Nanobody edits against an ORF6C domain-containing protein from Planococcaceae

Target sequence: MLPLQLRLRKAVSTRVYEMTDDPDARQVYFRLLYAALKRRYHVRSYREIKQSQLQDALRFIENWRGGYYE

Starting nanobody (VHH) sequence: QVQLQESGGGLVQPGGSLRLSCAASGSISSFNFMGWYRQPPGKQREWVATILRSDDTLYADSVKGRFAISRDNAKNTVYLQMNDLKPEDTAVYYCNAEKIGATSWGQGTQVTVSS

Co-folded model of the target and the binder:
């Protein structure tokens, strides 16, 4: 796994664990946040997010509130 | 915290259909998502379906094409239409609702698919 992809995965995990203590809700939040990343950056996988987009992606993840678009 | 009550479970033959309802004691329009889970006999609870605030839907692979989740915000109710039921669909079905910092669960309704 590339360092960029690992940073994104860690950021996603950190955010989802902040949002809820319920493990079943976490599974849904993971699906939603990865889908939100794909939509925001117009990619088929978070693995296609580029280094130039990394800081924006990290800020998006950290501020994400569970919405389909945000 | 909203109260959730499932209904519509029962005994059905393989290939049959059931419609589950999840009635909420308050408004459901502000939750991040609501969903259905099931716990088969002797197994861990597993995710079945989710409906988002946007009305987008997500399904477990094992139920795609057979189950449909929907909601009616005016009635504060979420539904699970279950078609082409199989013995492996036998479980207690639970509804939940998630808002950041608060998760609500129903008490469950039994679905038994047996010939």
């Amino acid at each position: 796994m590339l360092p960029l992809q690992l940073r994104l995965r860690k950021a996603v995990s950190t955010r989802v664990y902040e949002m809820t203590d319920d493990p079943d809700a976490r599974q849904v939040y993971f699906r939603l946040l990865y889908a939100a990343l794909k939509r925001r950056y117009h990619v088929r996988s978070y693995r296609e997010i580029k280094q130039s987009q990394l800081q924006d992606a990290l800020r998006f993840i950290e501020n994400w509130r569970g919405g389909y678009y945000e | 915290q909203v109260q959730l009550q499932e209904s519509g479970g029962g005994l059905v033959q393989p290939g049959g259909s059931l419609r589950l309802s999840c009635a909420a004691s308050g408004s459901i329009s502000s939750f991040n998502f609501m969903g259905w889970y099931r716990q088969p006999p002797g197994k861990q609870r597993e995710w079945v379906a989710t409906i988002l605030r946007s009305d987008d839907t997500l399904y477990a692979d094992s139920v795609k094409g057979r189950f449909a989740i929907s909601r009616d915000n005016a009635k504060n109710t979420v539904y699970l239409q279950m078609n082409d039921l199989k013995p492996e669909d036998t479980a207690v079905y639970y509804c939940n609702a998630e808002k950041i910092g608060a998760t609500s669960w129903g008490q469950g309704t039994q679905v038994t698919v047996s010939s």

The site on the target consists of the helical residues R15, M19, D24, A25, V28, Y29, R31 and L32 and the loop residues T20, D22, R65, G66 and Y68. Numbering runs sequentially along each chain and follows no antibody scheme. Every structure and binding effect described here is a computed prediction, with no measurement behind it.

In the starting model, the nanobody's CDR1 places N32 against the target's Y29 and G66, and F33 across its A25, V28, Y29 and L32. CDR2 meets target V28, L32 and Y68, while CDR3 reaches M19, D22, A25, Y29 and R65. The framework takes part too: Y37 hydrogen-bonds to the backbone of target D24, R45 forms a salt bridge with D24, W47 lies against R31, and W105 hydrogen-bonds to D22. Each mutant is made from, and compared with, the working design, meaning the best one so far.

The first mutant, D to Y at position 56 in CDR2, leaves predicted binding about the same. The aspartate both touches and hydrogen-bonds to the target's Y68. Tyrosine keeps only the packing, and the nanobody's N32 stops packing against target Y29. Contact between the aromatic rings may make up for these losses. The edit is not kept.

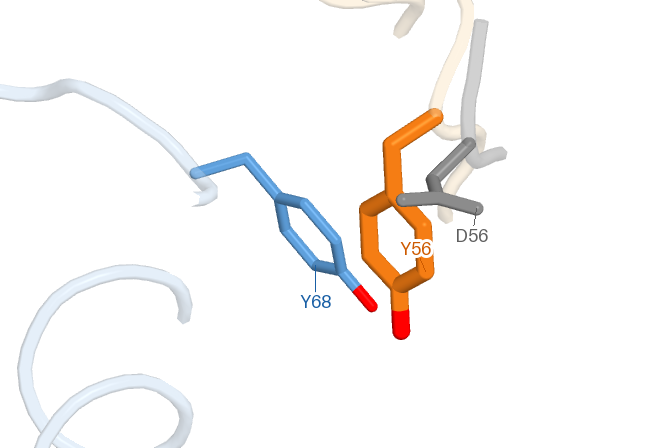
D to Y at position 56 beside target Y68, with the old side chain in gray, the new one in orange and the target in blue. Only one of the repeated predictions is pictured each time, with dashes for its possible hydrogen bonds; some don't hold up in repeat predictions, and the text doesn't count them.

With L to Q at position 58, also in CDR2, the modelled interaction gets much weaker. Leucine only grazes the target's L32, yet with glutamine the complex has no reliable arrangement. A polar amide may be a poor neighbor for this hydrophobic edge of the site.

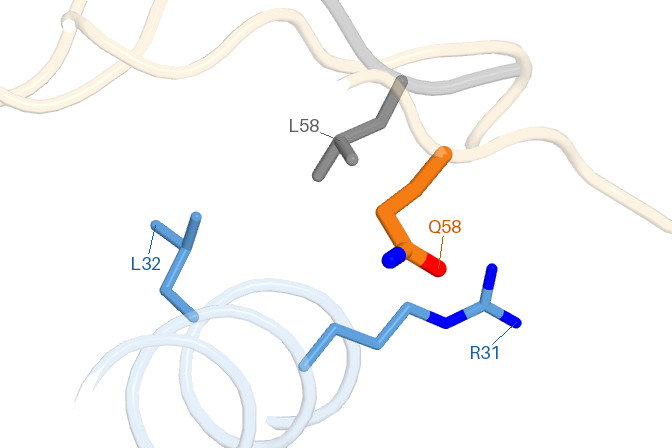
L to Q at position 58, with target R31 and L32.

D to H at position 56 is predicted to diminish binding. The aspartate's contacts with target Y68 give way to an uncertain placement of the nanobody. Since tyrosine is tolerated here, neither the lost charge nor the added bulk is a sufficient explanation.

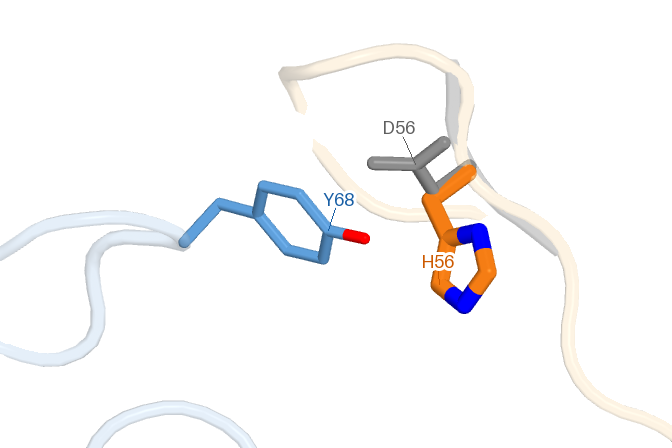
D to H at position 56, overlaid on the earlier design's pose, with target Y68.

The mutant with T to L at position 50 in CDR2 is predicted to bind more weakly. Threonine rests against the target's V28, whereas the leucine version does not dock convincingly. Although leucine suits a valine partner chemically, it may be too long for the space.

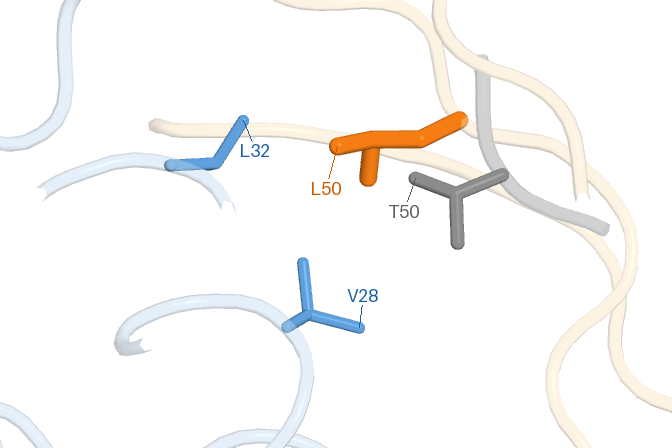
T to L at position 50, shown with target V28 and L32.

K to T at position 99 in CDR3 makes little difference to predicted binding. Both side chains only brush the target's Y29, so the lysine's length and charge appear to contribute little. The working design retains K99.

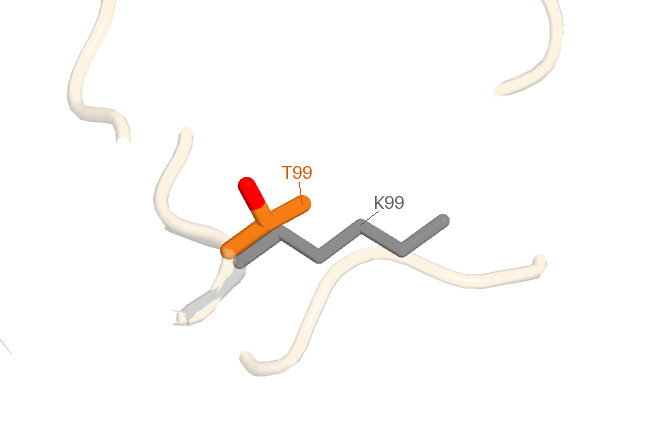
K to T at position 99, with no target residue near enough to draw.

For D to I at position 56, the modelled interaction gets much weaker. No dependable binding geometry emerges to replace the one in which aspartate meets target Y68. Isoleucine is branched near the backbone and cannot hydrogen-bond through its side chain, either of which might matter, but the contacts do not settle why the replacements here differ so much.

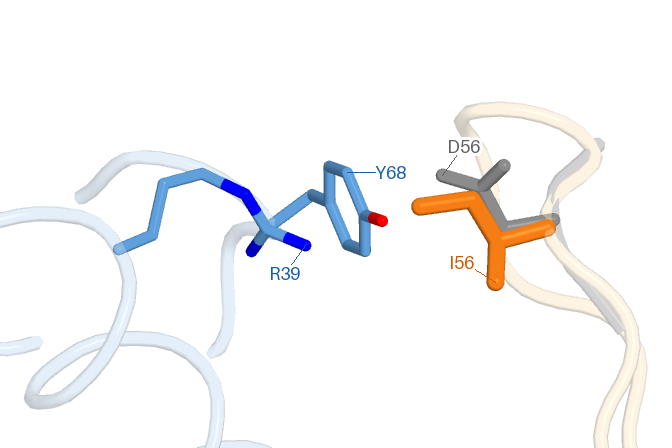
D to I at position 56, superimposed on the earlier design's pose, with target R39 and Y68.

A to L at position 102 in CDR3 leaves the modelled interaction essentially unchanged. Neither residue makes lasting contact with the target, so the extra hydrophobic surface apparently finds no partner. Alanine stays for the next mutant.

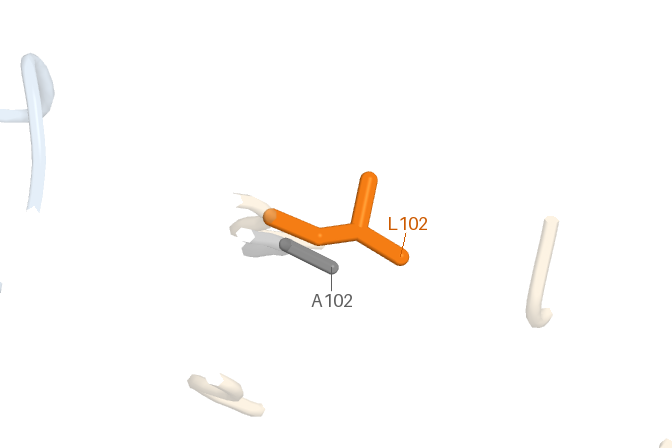
A to L at position 102, where no target residue is close enough to show.

F to V at position 33 in CDR1 is predicted to diminish binding sharply. The phenylalanine ring spreads over the target's A25, V28, Y29 and L32, and with valine the nanobody finds no trustworthy fit. Valine is hydrophobic too, but probably too small to cover this patch.

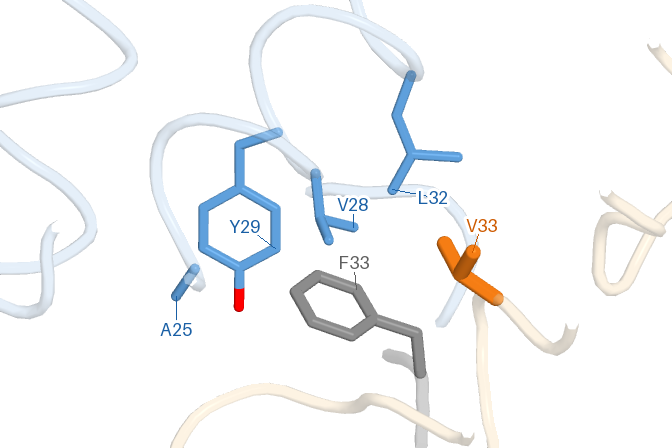
F to V at position 33, with target A25, V28, Y29 and L32.

With L to K at position 58, the nanobody is predicted to bind far more weakly. Leucine's light touch on target L32 is replaced by an unresolved binding mode. Repulsion from target R31 could contribute, but neutral glutamine also fares badly, so the loss of hydrophobic character is the simpler inference.

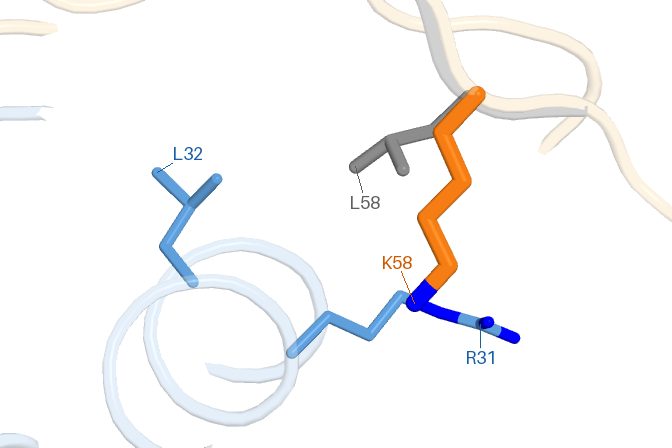
L to K at position 58, laid over the earlier design's pose, with target R31 and L32.

L to P at position 52 in CDR2 is predicted to boost binding. Leucine contacts the target's L32 and Y68, and proline keeps only L32. Elsewhere, the nanobody's N32 gains a hydrogen bond to the backbone of target R65, and its L58 settles against R31. Proline restricts the backbone and may shape the loop so that other residues fit better. This mutant becomes the working design.

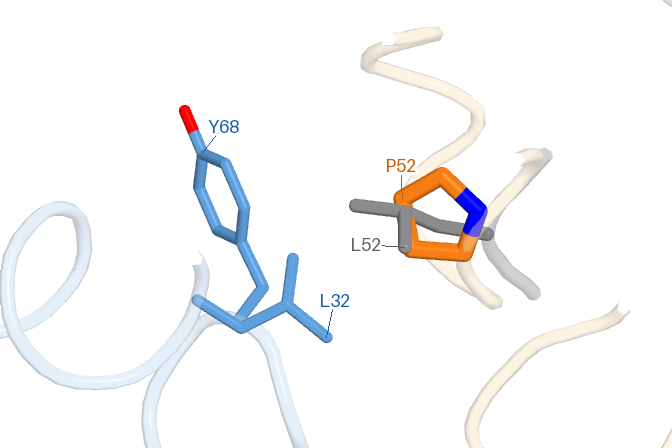
L to P at position 52, alongside target L32 and Y68.

On this background, E to L at position 98 in CDR3 makes the modelled interaction much weaker. Glutamate lies against the target's A25 and Y29 and hydrogen-bonds to Y29, while the leucine mutant cannot be placed with confidence. The missing bond or leucine's forked end could be responsible, and this mutant alone cannot distinguish them.

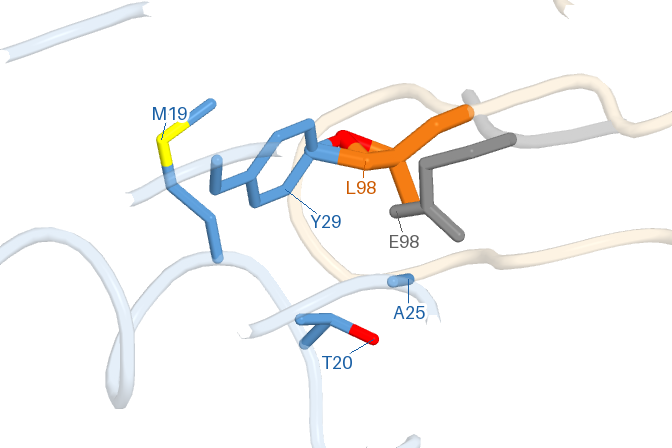
E to L at position 98, with target M19, T20, A25 and Y29.

N to Y at position 32 in CDR1 is predicted to diminish binding greatly. Asparagine nestles against target Y29 and G66, hydrogen-bonding to Y29 and the R65 backbone. Tyrosine yields no credible docked structure, probably because a large ring cannot reproduce the close polar contacts of a short amide.

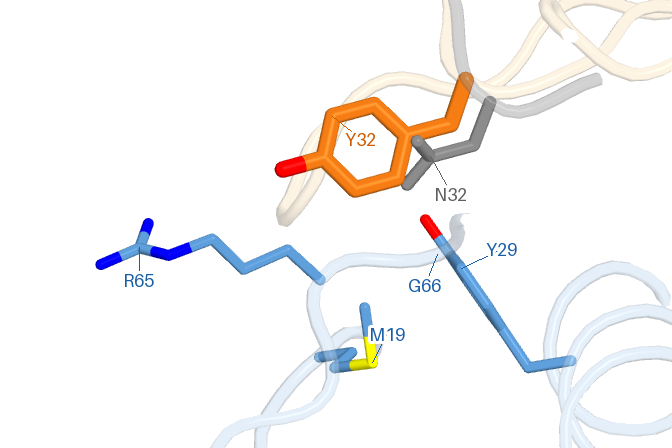
N to Y at position 32, with target M19, Y29, R65 and G66.

The mutant carrying A to S at position 102 is predicted to bind more tightly. Like alanine, serine has no persistent contact with the target, so its contacts do not explain the gain. A small hydroxyl could influence the shape or solvation of CDR3, though that is conjecture. S102 joins P52 in the working design.

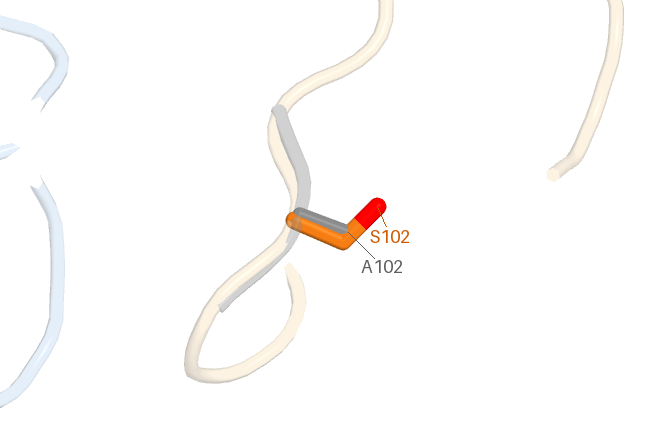
A to S at position 102, with no target residue within drawing range.

With F to L at position 33, the modelled interaction gets much weaker. Leucine still meets target A25, V28 and Y29 but no longer reaches L32. The nanobody's N32 loses its hold on target R65 and G66, and its E98 loses the hydrogen bond to Y29. Packing is gained by nanobody W47 on V28, D56 on Y68 and L58 on L32, without offsetting the loss. The ring seems to set the position of the surrounding interface.

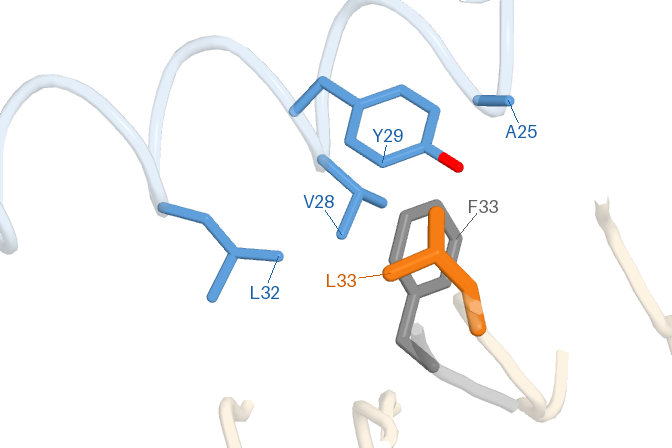
F to L at position 33, among target A25, V28, Y29 and L32.

E to V at position 98 is predicted to boost binding. Valine keeps the packing against target A25 and Y29 but gives up the hydrogen bond to Y29. A bond that the working design makes between its T103 and target T20 also disappears. Glutamate's hydrogen bond is therefore dispensable. Compact valine may spare the cost of burying a charge while fitting where leucine does not, although leucine was tried before S102 was present. V98 is carried forward.

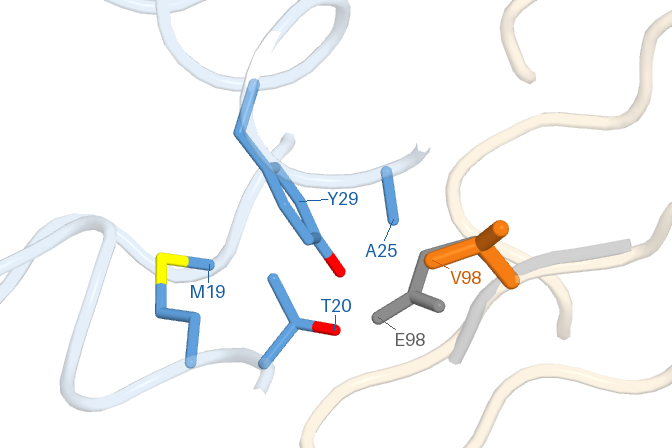
E to V at position 98, near target M19, T20, A25 and Y29.

The mutant with F to D at position 33 is predicted to bind far more weakly. The ring's contacts with target A25, V28, Y29 and L32 give way to an ill-defined complex. A short, charged side chain is presumably unable to cover this largely nonpolar surface and costly to bury against it.

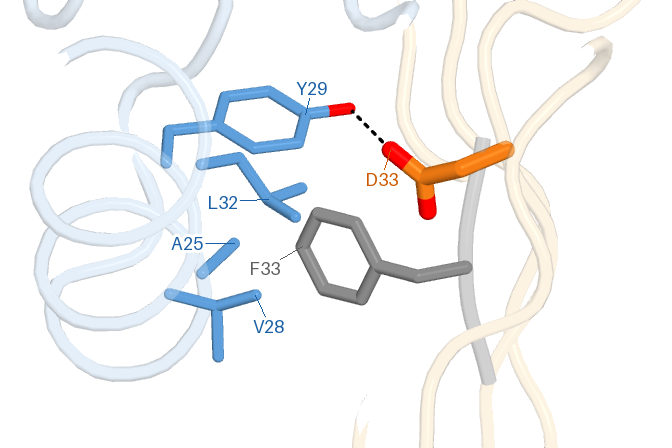
F to D at position 33, shown with target A25, V28, Y29 and L32.

T to Y at position 103 in CDR3 is predicted to diminish binding substantially. Both residues lie against the target's D22, so the contacts leave the drop unexplained. The larger ring may be awkward to accommodate beside this target loop.

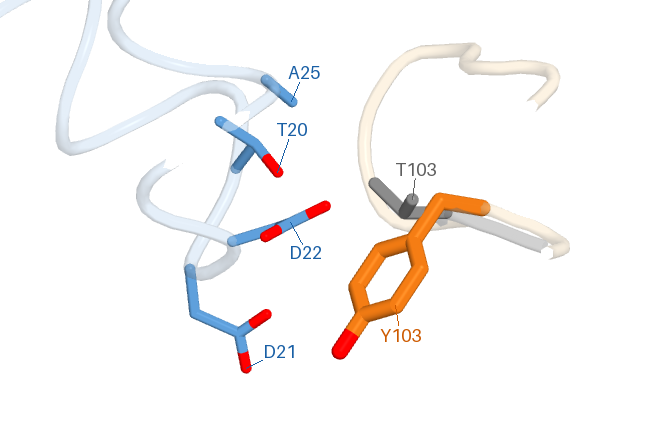
T to Y at position 103, with target T20, D21, D22 and A25.

After G to F at position 101 in CDR3, the modelled interaction gets much weaker. Glycine's backbone hydrogen-bonds to that of target M19. Phenylalanine preserves this bond and adds packing against target E18 and M19, so more contact does not ensure a better design. The loop may need a backbone conformation that glycine adopts most easily.

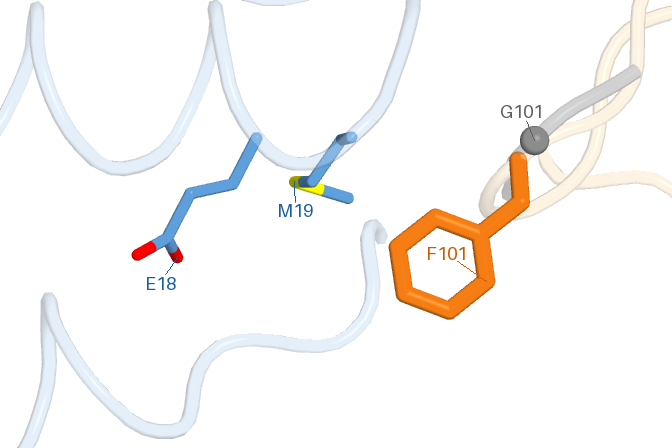
G to F at position 101, next to target E18 and M19.

F to I at position 33 is predicted to diminish binding severely. Where phenylalanine spans target A25, V28, Y29 and L32, isoleucine leaves the nanobody without a well-defined position. Together with valine, leucine and aspartate, this suggests that the patch needs a broad, flat ring and that hydrophobicity alone is insufficient.

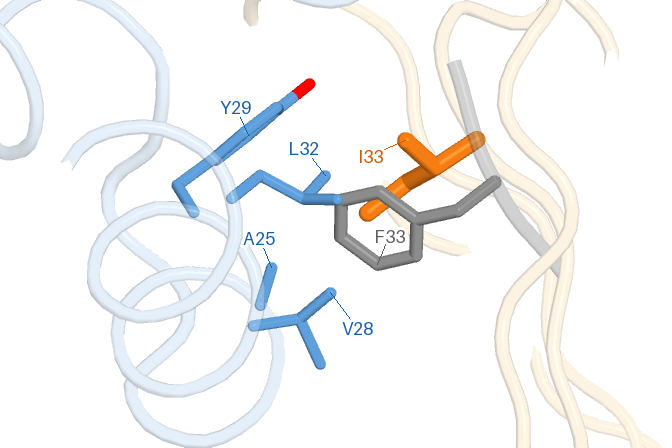
F to I at position 33, with target A25, V28, Y29 and L32.

The best design overall combines L to P at position 52, E to V at position 98 and A to S at position 102. It is predicted to bind far more tightly than the starting nanobody, and its interface is modelled with confidence.

Final sequence: QVQLQESGGGLVQPGGSLRLSCAASGSISSFNFMGWYRQPPGKQREWVATIPRSDDTLYADSVKGRFAISRDNAKNTVYLQMNDLKPEDTAVYYCNAVKIGSTSWGQGTQVTVSS

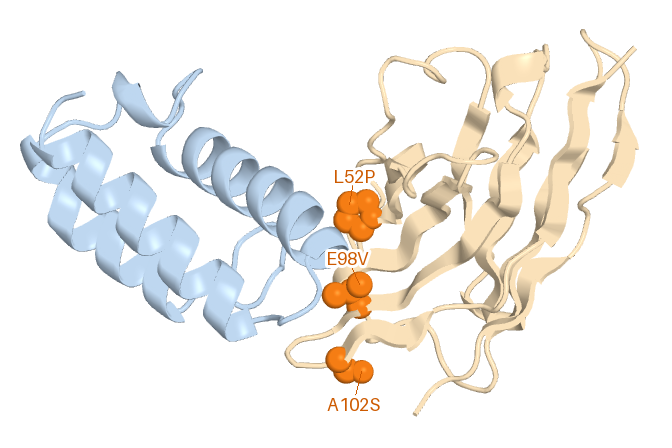
The whole final complex, with the target in pale blue, the nanobody in pale orange and the side chains that differ from the start as orange spheres.

The predictions favor a binder that covers the target's A25, V28, Y29 and L32 with phenylalanine at position 33, flanked by compact side chains: threonine at 50 against V28, proline at 52 against L32, and valine at 98 against A25 and Y29. Position 32 suits a short amide that can bond to target Y29 and the R65 backbone, and position 58 suits hydrophobic leucine beside R31. In CDR3, the models prefer glycine at 101 against the M19 backbone, serine at 102 and threonine at 103 beside D22. The nanobody's Y37, R45 and W105 provide polar partners for target D22 and D24, while W47, S54 and I100 add packing, though none of these was edited.

The predictions argue against aliphatic or acidic replacements at 33, large rings at 32, 101 and 103, leucine at 50 or 98, glutamine or lysine at 58, and histidine or isoleucine at 56. Across this site, they appear to reward a close fit of shape more than added bulk or extra contacts.